# Side-chain swaps in an antibody against DNA polymerase subunit beta

Target, DNA polymerase subunit beta from the TACK group: MLKEWRAWVSRIARVVGELVPSPEVYVIGSVVRGDYVGGNDVDILIVSKHVPEDLRGRGVVKALIEERANLPYYHPFEIHVLRPEEVEYYIRRAGSAVIRVK

Starting antibody Fv: VH: EVQLVQSGAEVKKPGSSVKVSCKASGGPLKFYSDSWVRQAPGQGLEWMGAIITRLGEINYAQKFQGRVTITADESTSTAYMELSSLRSEDTAVYYCARTKGLSPALLYWGQGTLVTVSS VL: NFMLTQPHSVSESPGKTVTISCTRSSGSIGDEAVQWYQQRPGSAPTTVIYENSKRPSGVPDRFSGSIDSSSNSASLTISGLKTEDEADYYCQSVDDSSKSLIFGGGTKLTVL

Folding the sequences together gives this model.
Amino acid sequence: MLKEWRAWVSRIARVVGELVPSPEVYVIGSVVRGDYVGGNDVDILIVSKHVPEDLRGRGVVKALIEERANLPYYHPFEIHVLRPEEVEYYIRRAGSAVIRVK
Amino acid sequence: EVQLVQSGAEVKKPGSSVKVSCKASGGPLKFYSDSWVRQAPGQGLEWMGAIITRLGEINYAQKFQGRVTITADESTSTAYMELSSLRSEDTAVYYCARTKGLSPALLYWGQGTLVTVSS
Amino acid sequence: NFMLTQPHSVSESPGKTVTISCTRSSGSIGDEAVQWYQQRPGSAPTTVIYENSKRPSGVPDRFSGSIDSSSNSASLTISGLKTEDEADYYCQSVDDSSKSLIFGGGTKLTVL
């Protein structure tokens, strides 16, 4: 699943486009550099000004994405539902290990 | 395809309340917003408020704050709008309209419900 | 809330092209997606454009939408006008500060 992360991210991005208008989707972390080893998660950033401001609402959106993408119970993807003003924190920490997929 | 069917026309006296229903058929979307939009005779469209049932989020237009109550019943796939303290200027056709997901686009519209407030 | 201003009426002959403008009073037109609705007399509105330029299934491609940041406006363009296009047209966007949907005042299109 981790070595096939591009295919799964493509499916996740399509599902996001069905739920969230004009979204931005990023992948960050070691998989961007080709590092598939260890307990690495794949961080996926879902960015839109239309996502809920509160944590409960973001949890609902995250669960809908996981359900609709048909993700298995155990998967390496950490899905972060973010508003635009929150994204700089994640991008700064990732440095060059960032891909925009949507 | 989602279809929205609204309750029938009503004639009301000033000072009373009206509750309009909007039932979804053809299988409700799992994630959506229901808006209420009214149109006085010969006038434009006026947004009244919306509910996103899955989020428990309700927003009202400032003009109607305190007079409008929007609710939904997921078990019957029905949304409701209640407008209180009616006056003659509330005479209008009232529409429900539904989005897909978090989109602000009103993709599905009910047929409208005429509410006449007789003086 | 910001306002969306549309011309009160426009008219054009069958087969020609018309453009209906929708100008935002404050903030940028590009901040929020613009929708367009068609309302024929006696009927409920229907969506002809969403997310600035997308068409719902069944809407002909002679309907198009665009954004112009320099004039702070959106436009609905209808080419190859038909008499059935005679209707009222409304633009709509979101004021995120108030979580409100904002409609333009509407434009009556007459096809002469």

The prefixes H: and L: mark the antibody's heavy and light chains, and unprefixed residues belong to the target. Numbering is sequential along each chain. All structures and binding changes here are computed predictions, not measurements.

The site includes a helix end and loop from Gly17 to Pro21, another loop from Lys49 to Glu53, and a helical face bearing nonpolar Val60, Val61 and Leu64. Glu67, Arg68 and Arg83 add charges. At the start, H:Phe31 rests against Leu19, Val61 and Leu64, while H:Leu55 covers Pro52, Gly57 and Val60. H:Leu102 shares a backbone hydrogen bond with Leu19, and L:Glu32 forms a salt bridge with Lys49.

Each variant is built on and compared with the working design, the best one so far.

## H:G56F

Problem. With H:G56F, would the antibody hold the target more firmly?

Solution. No, it is predicted to hold about as firmly as before. In CDR-H2, H:Gly56 only grazes Arg56, whereas a phenylalanine ring lies against it. The added contact brings no clear benefit, so glycine stays.

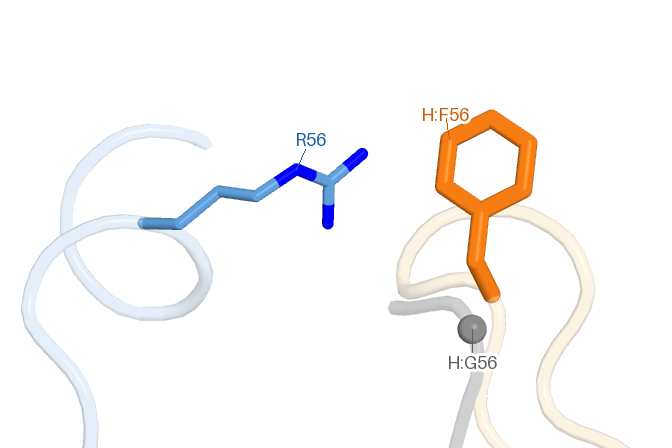
H:G56F beside Arg56, with the old side chain gray, the new one orange and the target blue. Only one of the repeated predictions is pictured each time, with dashes for its possible hydrogen bonds; the text goes by what most predictions agree on, which may be fewer bonds.

## H:F31S and H:S103D

Problem. Suppose we introduce H:F31S and H:S103D. What happens to binding?

Solution. Predicted binding decreases sharply. H:Phe31 in CDR-H1 lies on Leu19, Val61 and Leu64, and H:Ser103 in CDR-H3 brushes Pro21. The variant cannot be placed reliably, so its contacts are unknown. A small polar serine and a charged aspartate may both suit these nonpolar surfaces poorly, but their effects cannot be separated. Neither is kept.

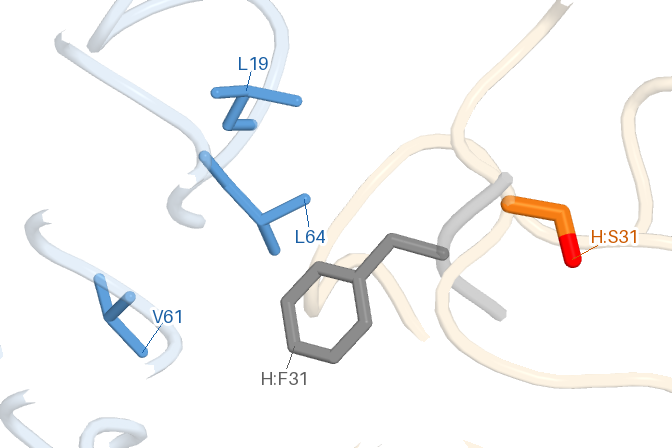
H:F31S with the target's Leu19, Val61 and Leu64.

## H:F31L

Problem. Is H:F31L a good or a bad idea for binding?

Solution. A good idea, as predicted affinity rises. Leucine keeps the ring's contacts with Leu19 and Leu64 and gives up Val61. The contacts alone do not explain the gain, though a smaller side chain that is still hydrophobic may fit more comfortably. H:Leu31 joins the working design.

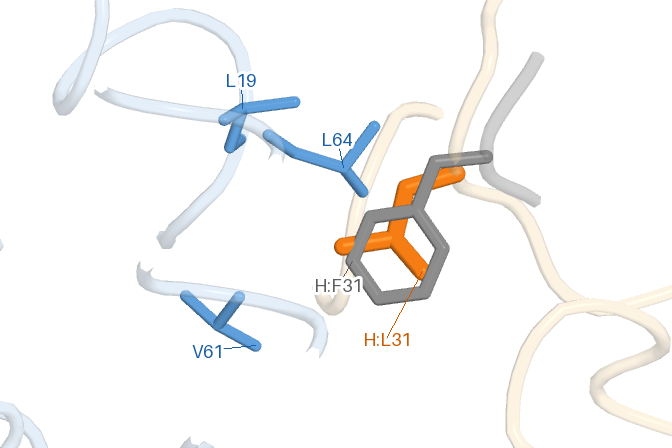
H:F31L with the target's Leu19, Val61 and Leu64.

## H:S103F

Problem. Does H:S103F make a better, worse or equivalent binder?

Solution. A better binder, by prediction. H:Ser103 rests only on Pro21, while phenylalanine spreads across Leu19, Val20 and Pro21. Nearby, H:Leu102 trades His50 for Val51, H:Pro104 leaves His50, and H:Leu31 leaves Leu19. Burying this nonpolar stretch under the ring probably outweighs those losses. H:Phe103 is carried forward.

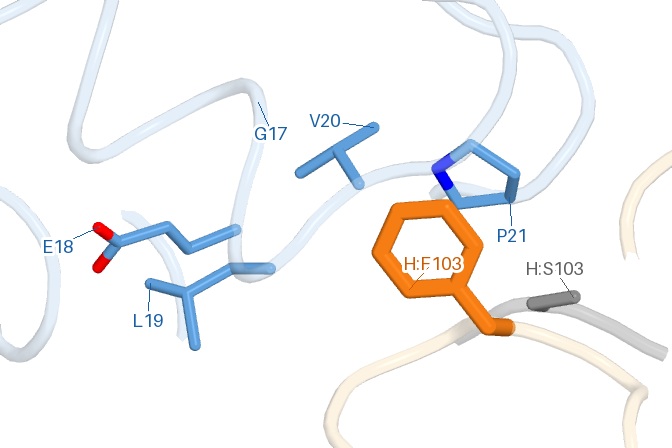
H:S103F along the target's Gly17 to Pro21.

## H:L55V and L:K99L

Problem. If H:L55V and L:K99L were the only differences from the working design, would binding remain the same?

Solution. No, it is predicted to fall steeply. In CDR-H2, valine keeps leucine's contacts with Pro52, Gly57 and Val60 and adds a backbone hydrogen bond to Arg56. In CDR-L3, leucine removes a positive charge near Arg83 but only skims that residue and Lys49.

Elsewhere, Lys49 loses both its salt bridge with L:Glu32 and its hydrogen bond with the L:Asp31 backbone. H:Glu57 meets Pro52 and bonds to the Glu53 backbone, bringing like charges together. These polar changes may explain the loss, though neither swap is tested alone. Both are dropped.

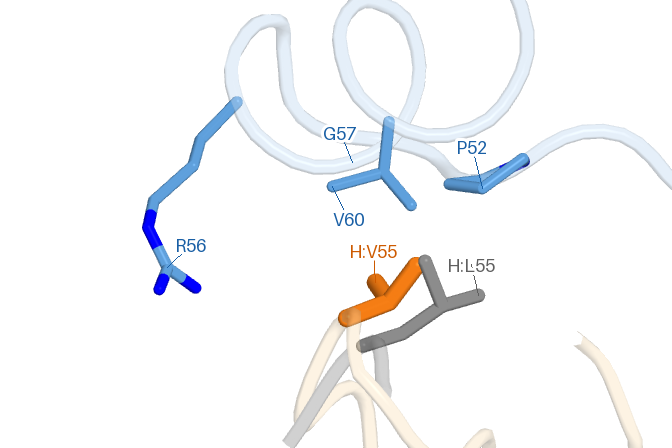
H:L55V with the target's Pro52, Arg56, Gly57 and Val60.

## H:R54K

Problem. Say we engineer H:R54K into the binder. Is there a gain, a loss or no real change in binding?

Solution. No real change is predicted. Arginine and lysine both lean on Val60 from CDR-H2, presumably through their hydrocarbon stems. H:Leu102 loses touch with Val51 at no evident cost. The working design keeps H:Arg54.

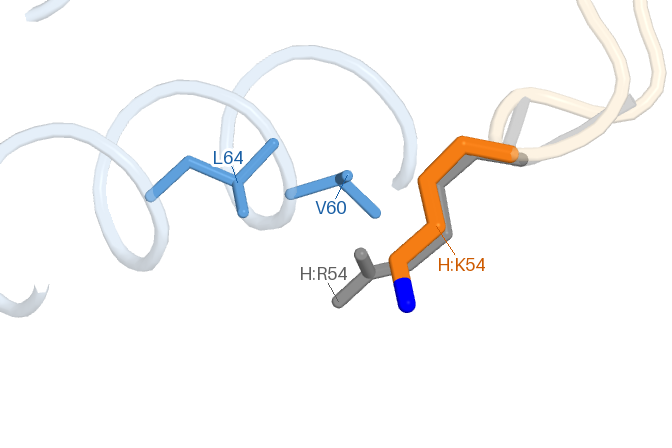
H:R54K near the target's Val60 and Leu64.

## H:P28T and H:K100R

Problem. Would an antibody carrying H:P28T and H:K100R grip the target more firmly?

Solution. Yes, the predicted grip is firmer. Neither proline nor threonine at H:28 in CDR-H1 makes a lasting target contact. H:Lys100 in CDR-H3 makes none either, and its arginine replacement sits near the similarly charged Arg68. These contacts do not explain the gain. An effect on loop shape is possible, but neither swap can be credited alone. Both enter the working design.

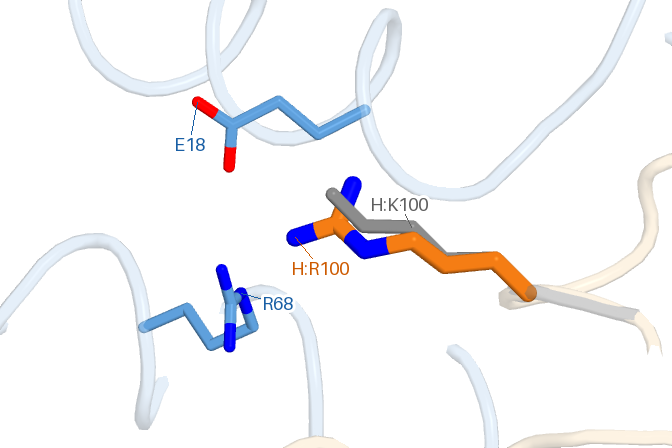
H:K100R near the target's Glu18 and Arg68.

## H:L102F

Problem. What happens to binding when H:L102F is introduced?

Solution. Computed binding decreases greatly. This CDR-H3 position keeps its backbone hydrogen bond with Leu19, but the ring meets His50, Pro52 and Val61 in place of leucine's Val51. H:Leu55 also gains a backbone bond to Arg56. Despite touching more of the target, the ring may be a poorer match in shape. H:Leu102 stays.

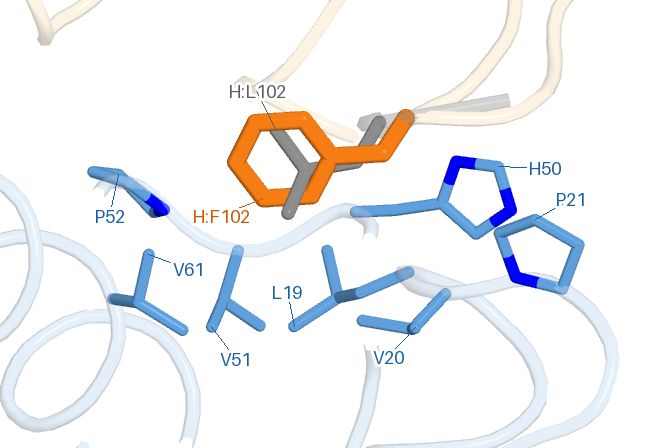
H:L102F among target residues including Leu19, His50, Val51, Pro52 and Val61.

## H:F103R and L:E32D

Problem. Is pairing H:F103R with L:E32D good or bad for binding?

Solution. Bad, with a large predicted drop. In the working design, H:Phe103 covers Glu18 through Pro21. Arginine bonds to the Gly17 backbone but rests only on Pro21. In CDR-L1, aspartate preserves glutamate's salt bridge with Lys49. Meanwhile H:Thr28 bonds to Arg68, H:Leu31 regains Leu19, and H:Leu102 leaves Val51. Lost nonpolar cover is a plausible cause, although the shorter acid may contribute. Neither swap is kept.

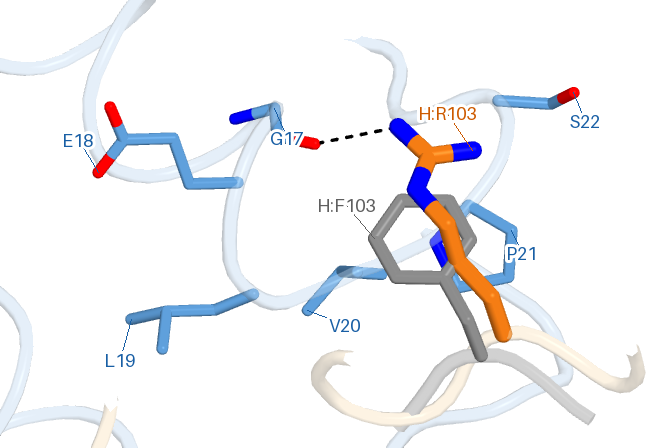
H:F103R along the target's Gly17 to Ser22.

## H:L29Y and H:F103W

Problem. Evaluate H:L29Y with H:F103W: is the binder better, worse or equivalent?

Solution. It is predicted to be far worse. H:Leu29 in CDR-H1 touches Leu19 and Arg68, and tyrosine exchanges Leu19 for Glu18. Tryptophan keeps Val20 and Pro21 and bonds to the Gly17 backbone, but lets go of Glu18 and Leu19.

H:Leu31 picks up Leu19 and H:Pro104 picks up Pro21, while H:Leu102 parts from Val51 and H:Arg100 from Arg68. Both bulkier replacements lose Leu19, so either might be responsible. The working design is unchanged.

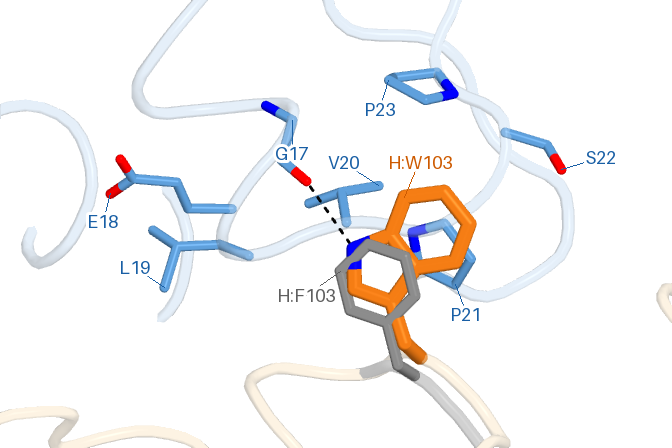
H:F103W along the target's Gly17 to Pro23.

## H:L102V and L:K99H

Problem. With only H:L102V and L:K99H changed, would binding stay the same?

Solution. No, a large decrease is predicted. Beforehand, H:Leu102 bonds to Leu19 and touches Val51, while L:Lys99 sits near Arg83. The variant yields no trustworthy arrangement to compare with this. Valine may be too short or branch too close to the backbone, but histidine's part is unknown. Both swaps are set aside.

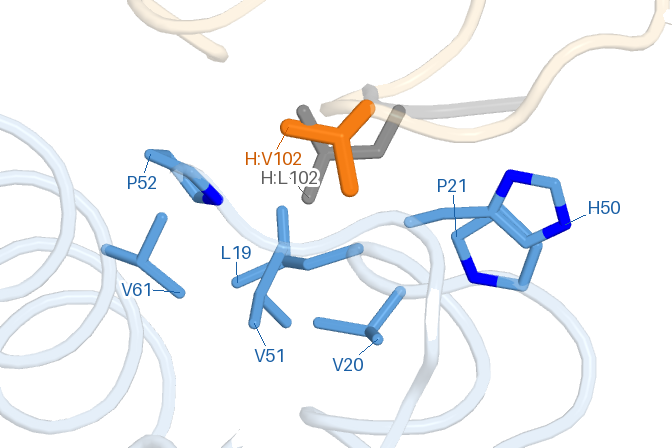
H:L102V among target residues including Leu19, His50 and Val51.

## H:L29P and H:F103P

Problem. Say we build in H:L29P and H:F103P. Does binding gain, lose or hold level?

Solution. A heavy loss is predicted. H:Pro29 gives up leucine's hold on Leu19 and Arg68, and H:Pro103 merely brushes Pro21 and His50 instead of covering Glu18 through Pro21. H:Leu31 reaches Leu19, H:Pro104 reaches Pro21 and His50, and H:Arg100 leaves Arg68. Proline's short reach and constrained backbone could hurt in either loop. Neither swap is carried forward.

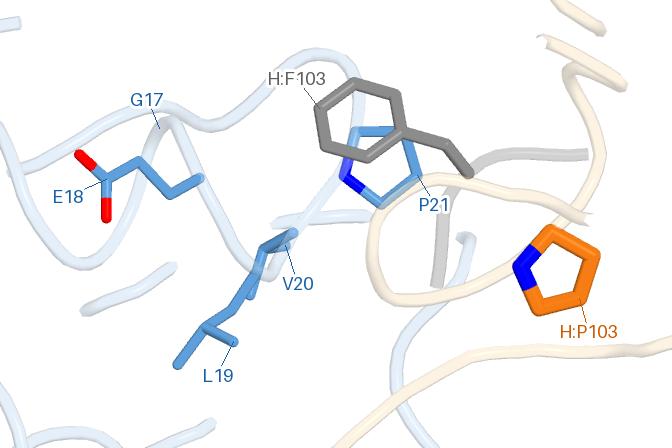
H:F103P along the target's Gly17 to Pro21.

## H:K30R

Problem. Would H:K30R tighten the antibody's hold?

Solution. No, the modelled hold is about the same. H:Lys30 in CDR-H1 has only glancing contact with Glu67 in the working design, whereas arginine forms a salt bridge. The cost of drawing both charges out of water may cancel their attraction. Lysine remains.

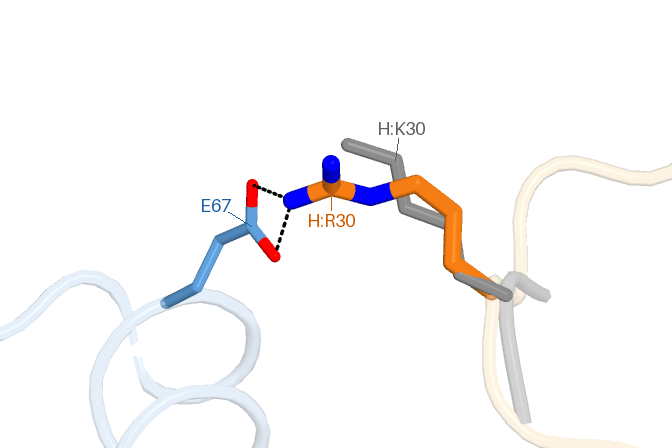
H:K30R beside the target's Glu67.

## H:F103V

Problem. If we introduce H:F103V, how does binding respond?

Solution. Predicted binding decreases sharply. Of the stretch from Glu18 to Pro21, valine retains only Pro21. H:Leu31 gains Leu19, H:Leu102 loses Val51, and H:Arg100 moves away from Arg68. This lone swap suggests that hydrophobicity at H:103 is not enough without the reach to span the stretch. Phenylalanine stays.

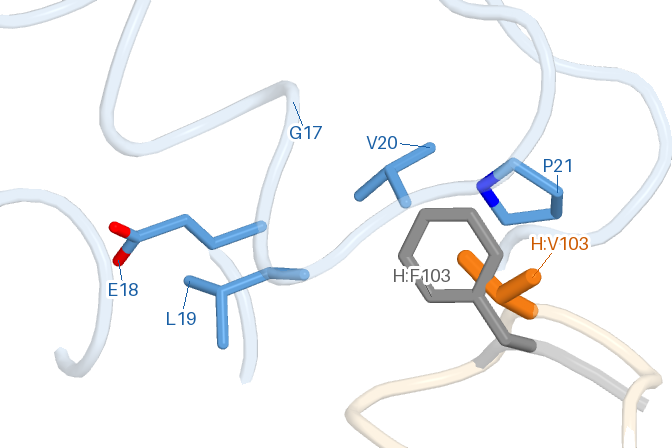
H:F103V along the target's Gly17 to Pro21.

## H:L31I and H:R54H

Problem. Are H:L31I and H:R54H together a good or a bad idea?

Solution. A bad idea, as predicted binding drops. Isoleucine adds Val60 and Val61 to leucine's contact with Leu64, and histidine rests on Val60 as arginine does. H:Leu102 gains Val20, but H:Leu55 loses Val60. Crowding around Val60 is one possible reading, and either swap could cause it. Neither is adopted.

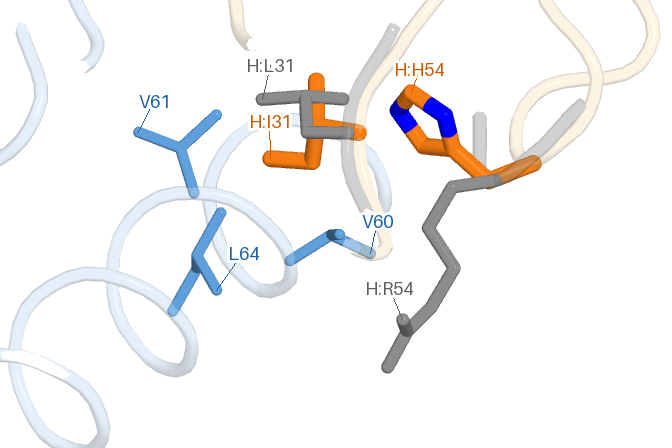
H:L31I and H:R54H with the target's Val60, Val61 and Leu64.

## H:F103L

Problem. Does H:F103L leave the binder better, worse or equivalent?

Solution. Equivalent, by prediction. Like phenylalanine, leucine covers Glu18 through Pro21, and it adds a backbone hydrogen bond with Leu19. H:Arg100 bonds to the Glu18 backbone, H:Leu31 gains Val60 and H:Leu102 gains Val61, while H:Leu29 loses Arg68 and H:Leu55 loses Gly57. Covering the stretch seems to matter more than having an aromatic ring. The working design retains H:Phe103.

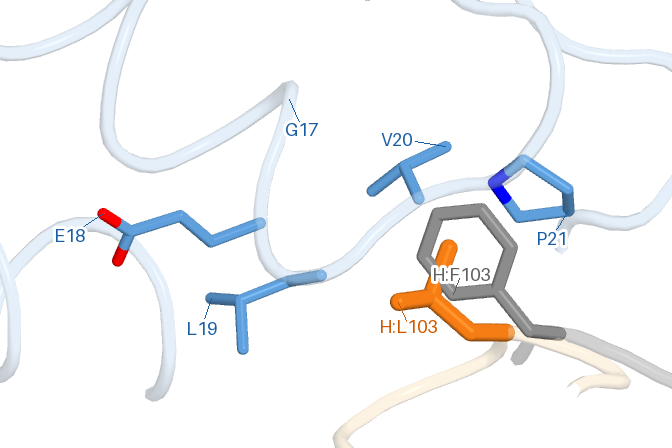
H:F103L along the target's Gly17 to Pro21.

## H:L102I

Problem. If H:L102I were the sole difference, would binding be unchanged?

Solution. No, it is expected to decrease greatly. Isoleucine preserves the backbone bond with Leu19 but lies against Pro21 and His50 instead of Val51. H:Leu31 gains Leu19, H:Arg54 gains Leu64 and H:Pro104 gains Pro21, while H:Arg100 leaves Arg68.

Branching next to the backbone may fit poorly here. Losing Val51 is unlikely to be the whole explanation, since H:R54K loses that contact harmlessly. Leucine is retained.

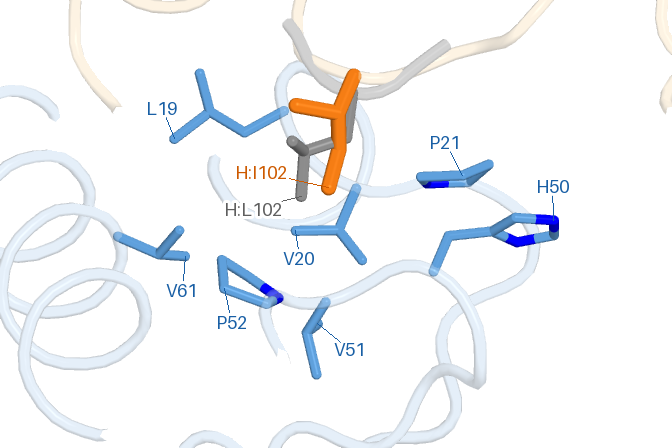
H:L102I among target residues including Leu19, Pro21, His50 and Val51.

## H:L31I and H:G101R

Problem. Say we install H:L31I and H:G101R. Is that a gain, a loss or no real change?

Solution. A large loss in predicted binding. H:Leu31 lies on Leu64 and H:Gly101 in CDR-H3 grazes Leu19, but the variant's placement is too uncertain to assign contacts. Arginine may lack room, or the loop may need glycine's flexibility. H:L31I is never tested alone and may share the blame. Neither swap is kept.

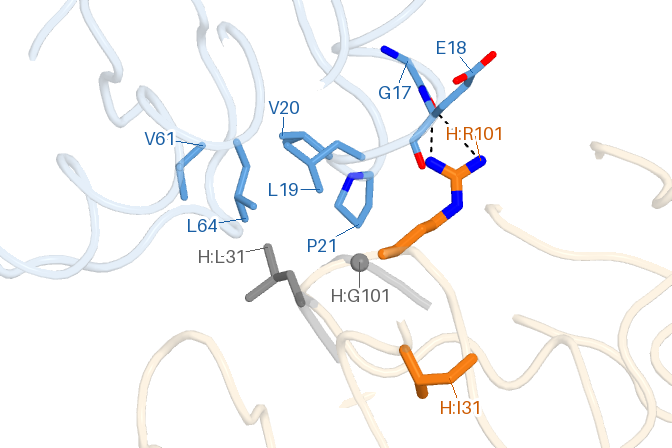
H:G101R and H:L31I with the target's Gly17 to Pro21, Val61 and Leu64.

## The final design

The best design overall carries H:P28T, H:F31L, H:K100R and H:S103F. It is predicted to bind far better than the start, with a confidently modelled interface.

Final sequence: VH: EVQLVQSGAEVKKPGSSVKVSCKASGGTLKLYSDSWVRQAPGQGLEWMGAIITRLGEINYAQKFQGRVTITADESTSTAYMELSSLRSEDTAVYYCARTRGLFPALLYWGQGTLVTVSS VL: NFMLTQPHSVSESPGKTVTISCTRSSGSIGDEAVQWYQQRPGSAPTTVIYENSKRPSGVPDRFSGSIDSSSNSASLTISGLKTEDEADYYCQSVDDSSKSLIFGGGTKLTVL

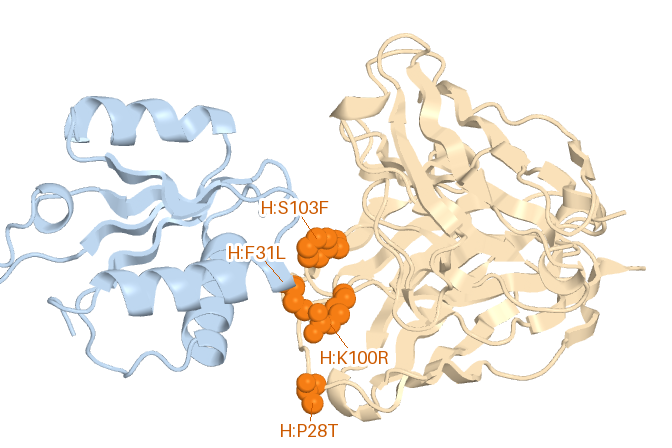
The whole final complex, with the target pale blue, the binder pale orange and the side chains that differ from the start as orange spheres.

## What this target wants from a binder

The predictions favor well-fitted hydrophobic side chains in CDR-H3. H:102 does best as leucine, bonded through its backbone to Leu19 and resting on Val51. H:103 needs to cover Glu18 through Pro21, which phenylalanine and leucine do about equally well.

Around them, leucine is preferred to phenylalanine at H:31, against Leu64. H:Leu29 covers Leu19 and Arg68, H:Leu55 covers Pro52, Gly57 and Val60, and either arginine or lysine serves at H:54. The favored design also holds Lys49 through the L:Asp31 backbone and the L:Glu32 carboxylate. H:Thr28 and H:Arg100 help as a pair, for reasons the contacts leave open.

The predictions argue most directly against phenylalanine or isoleucine at H:102 and short side chains at H:103. Evidence from paired swaps, which is less certain, also discourages charged residues, tryptophan or proline at H:103, serine or isoleucine at H:31, and the replacements tried for H:Leu29, H:Leu55, H:Gly101 and L:Lys99. Extra contacts from H:30 or H:56 bring no predicted gain, so the fit around Leu19 to Pro21 deserves attention first.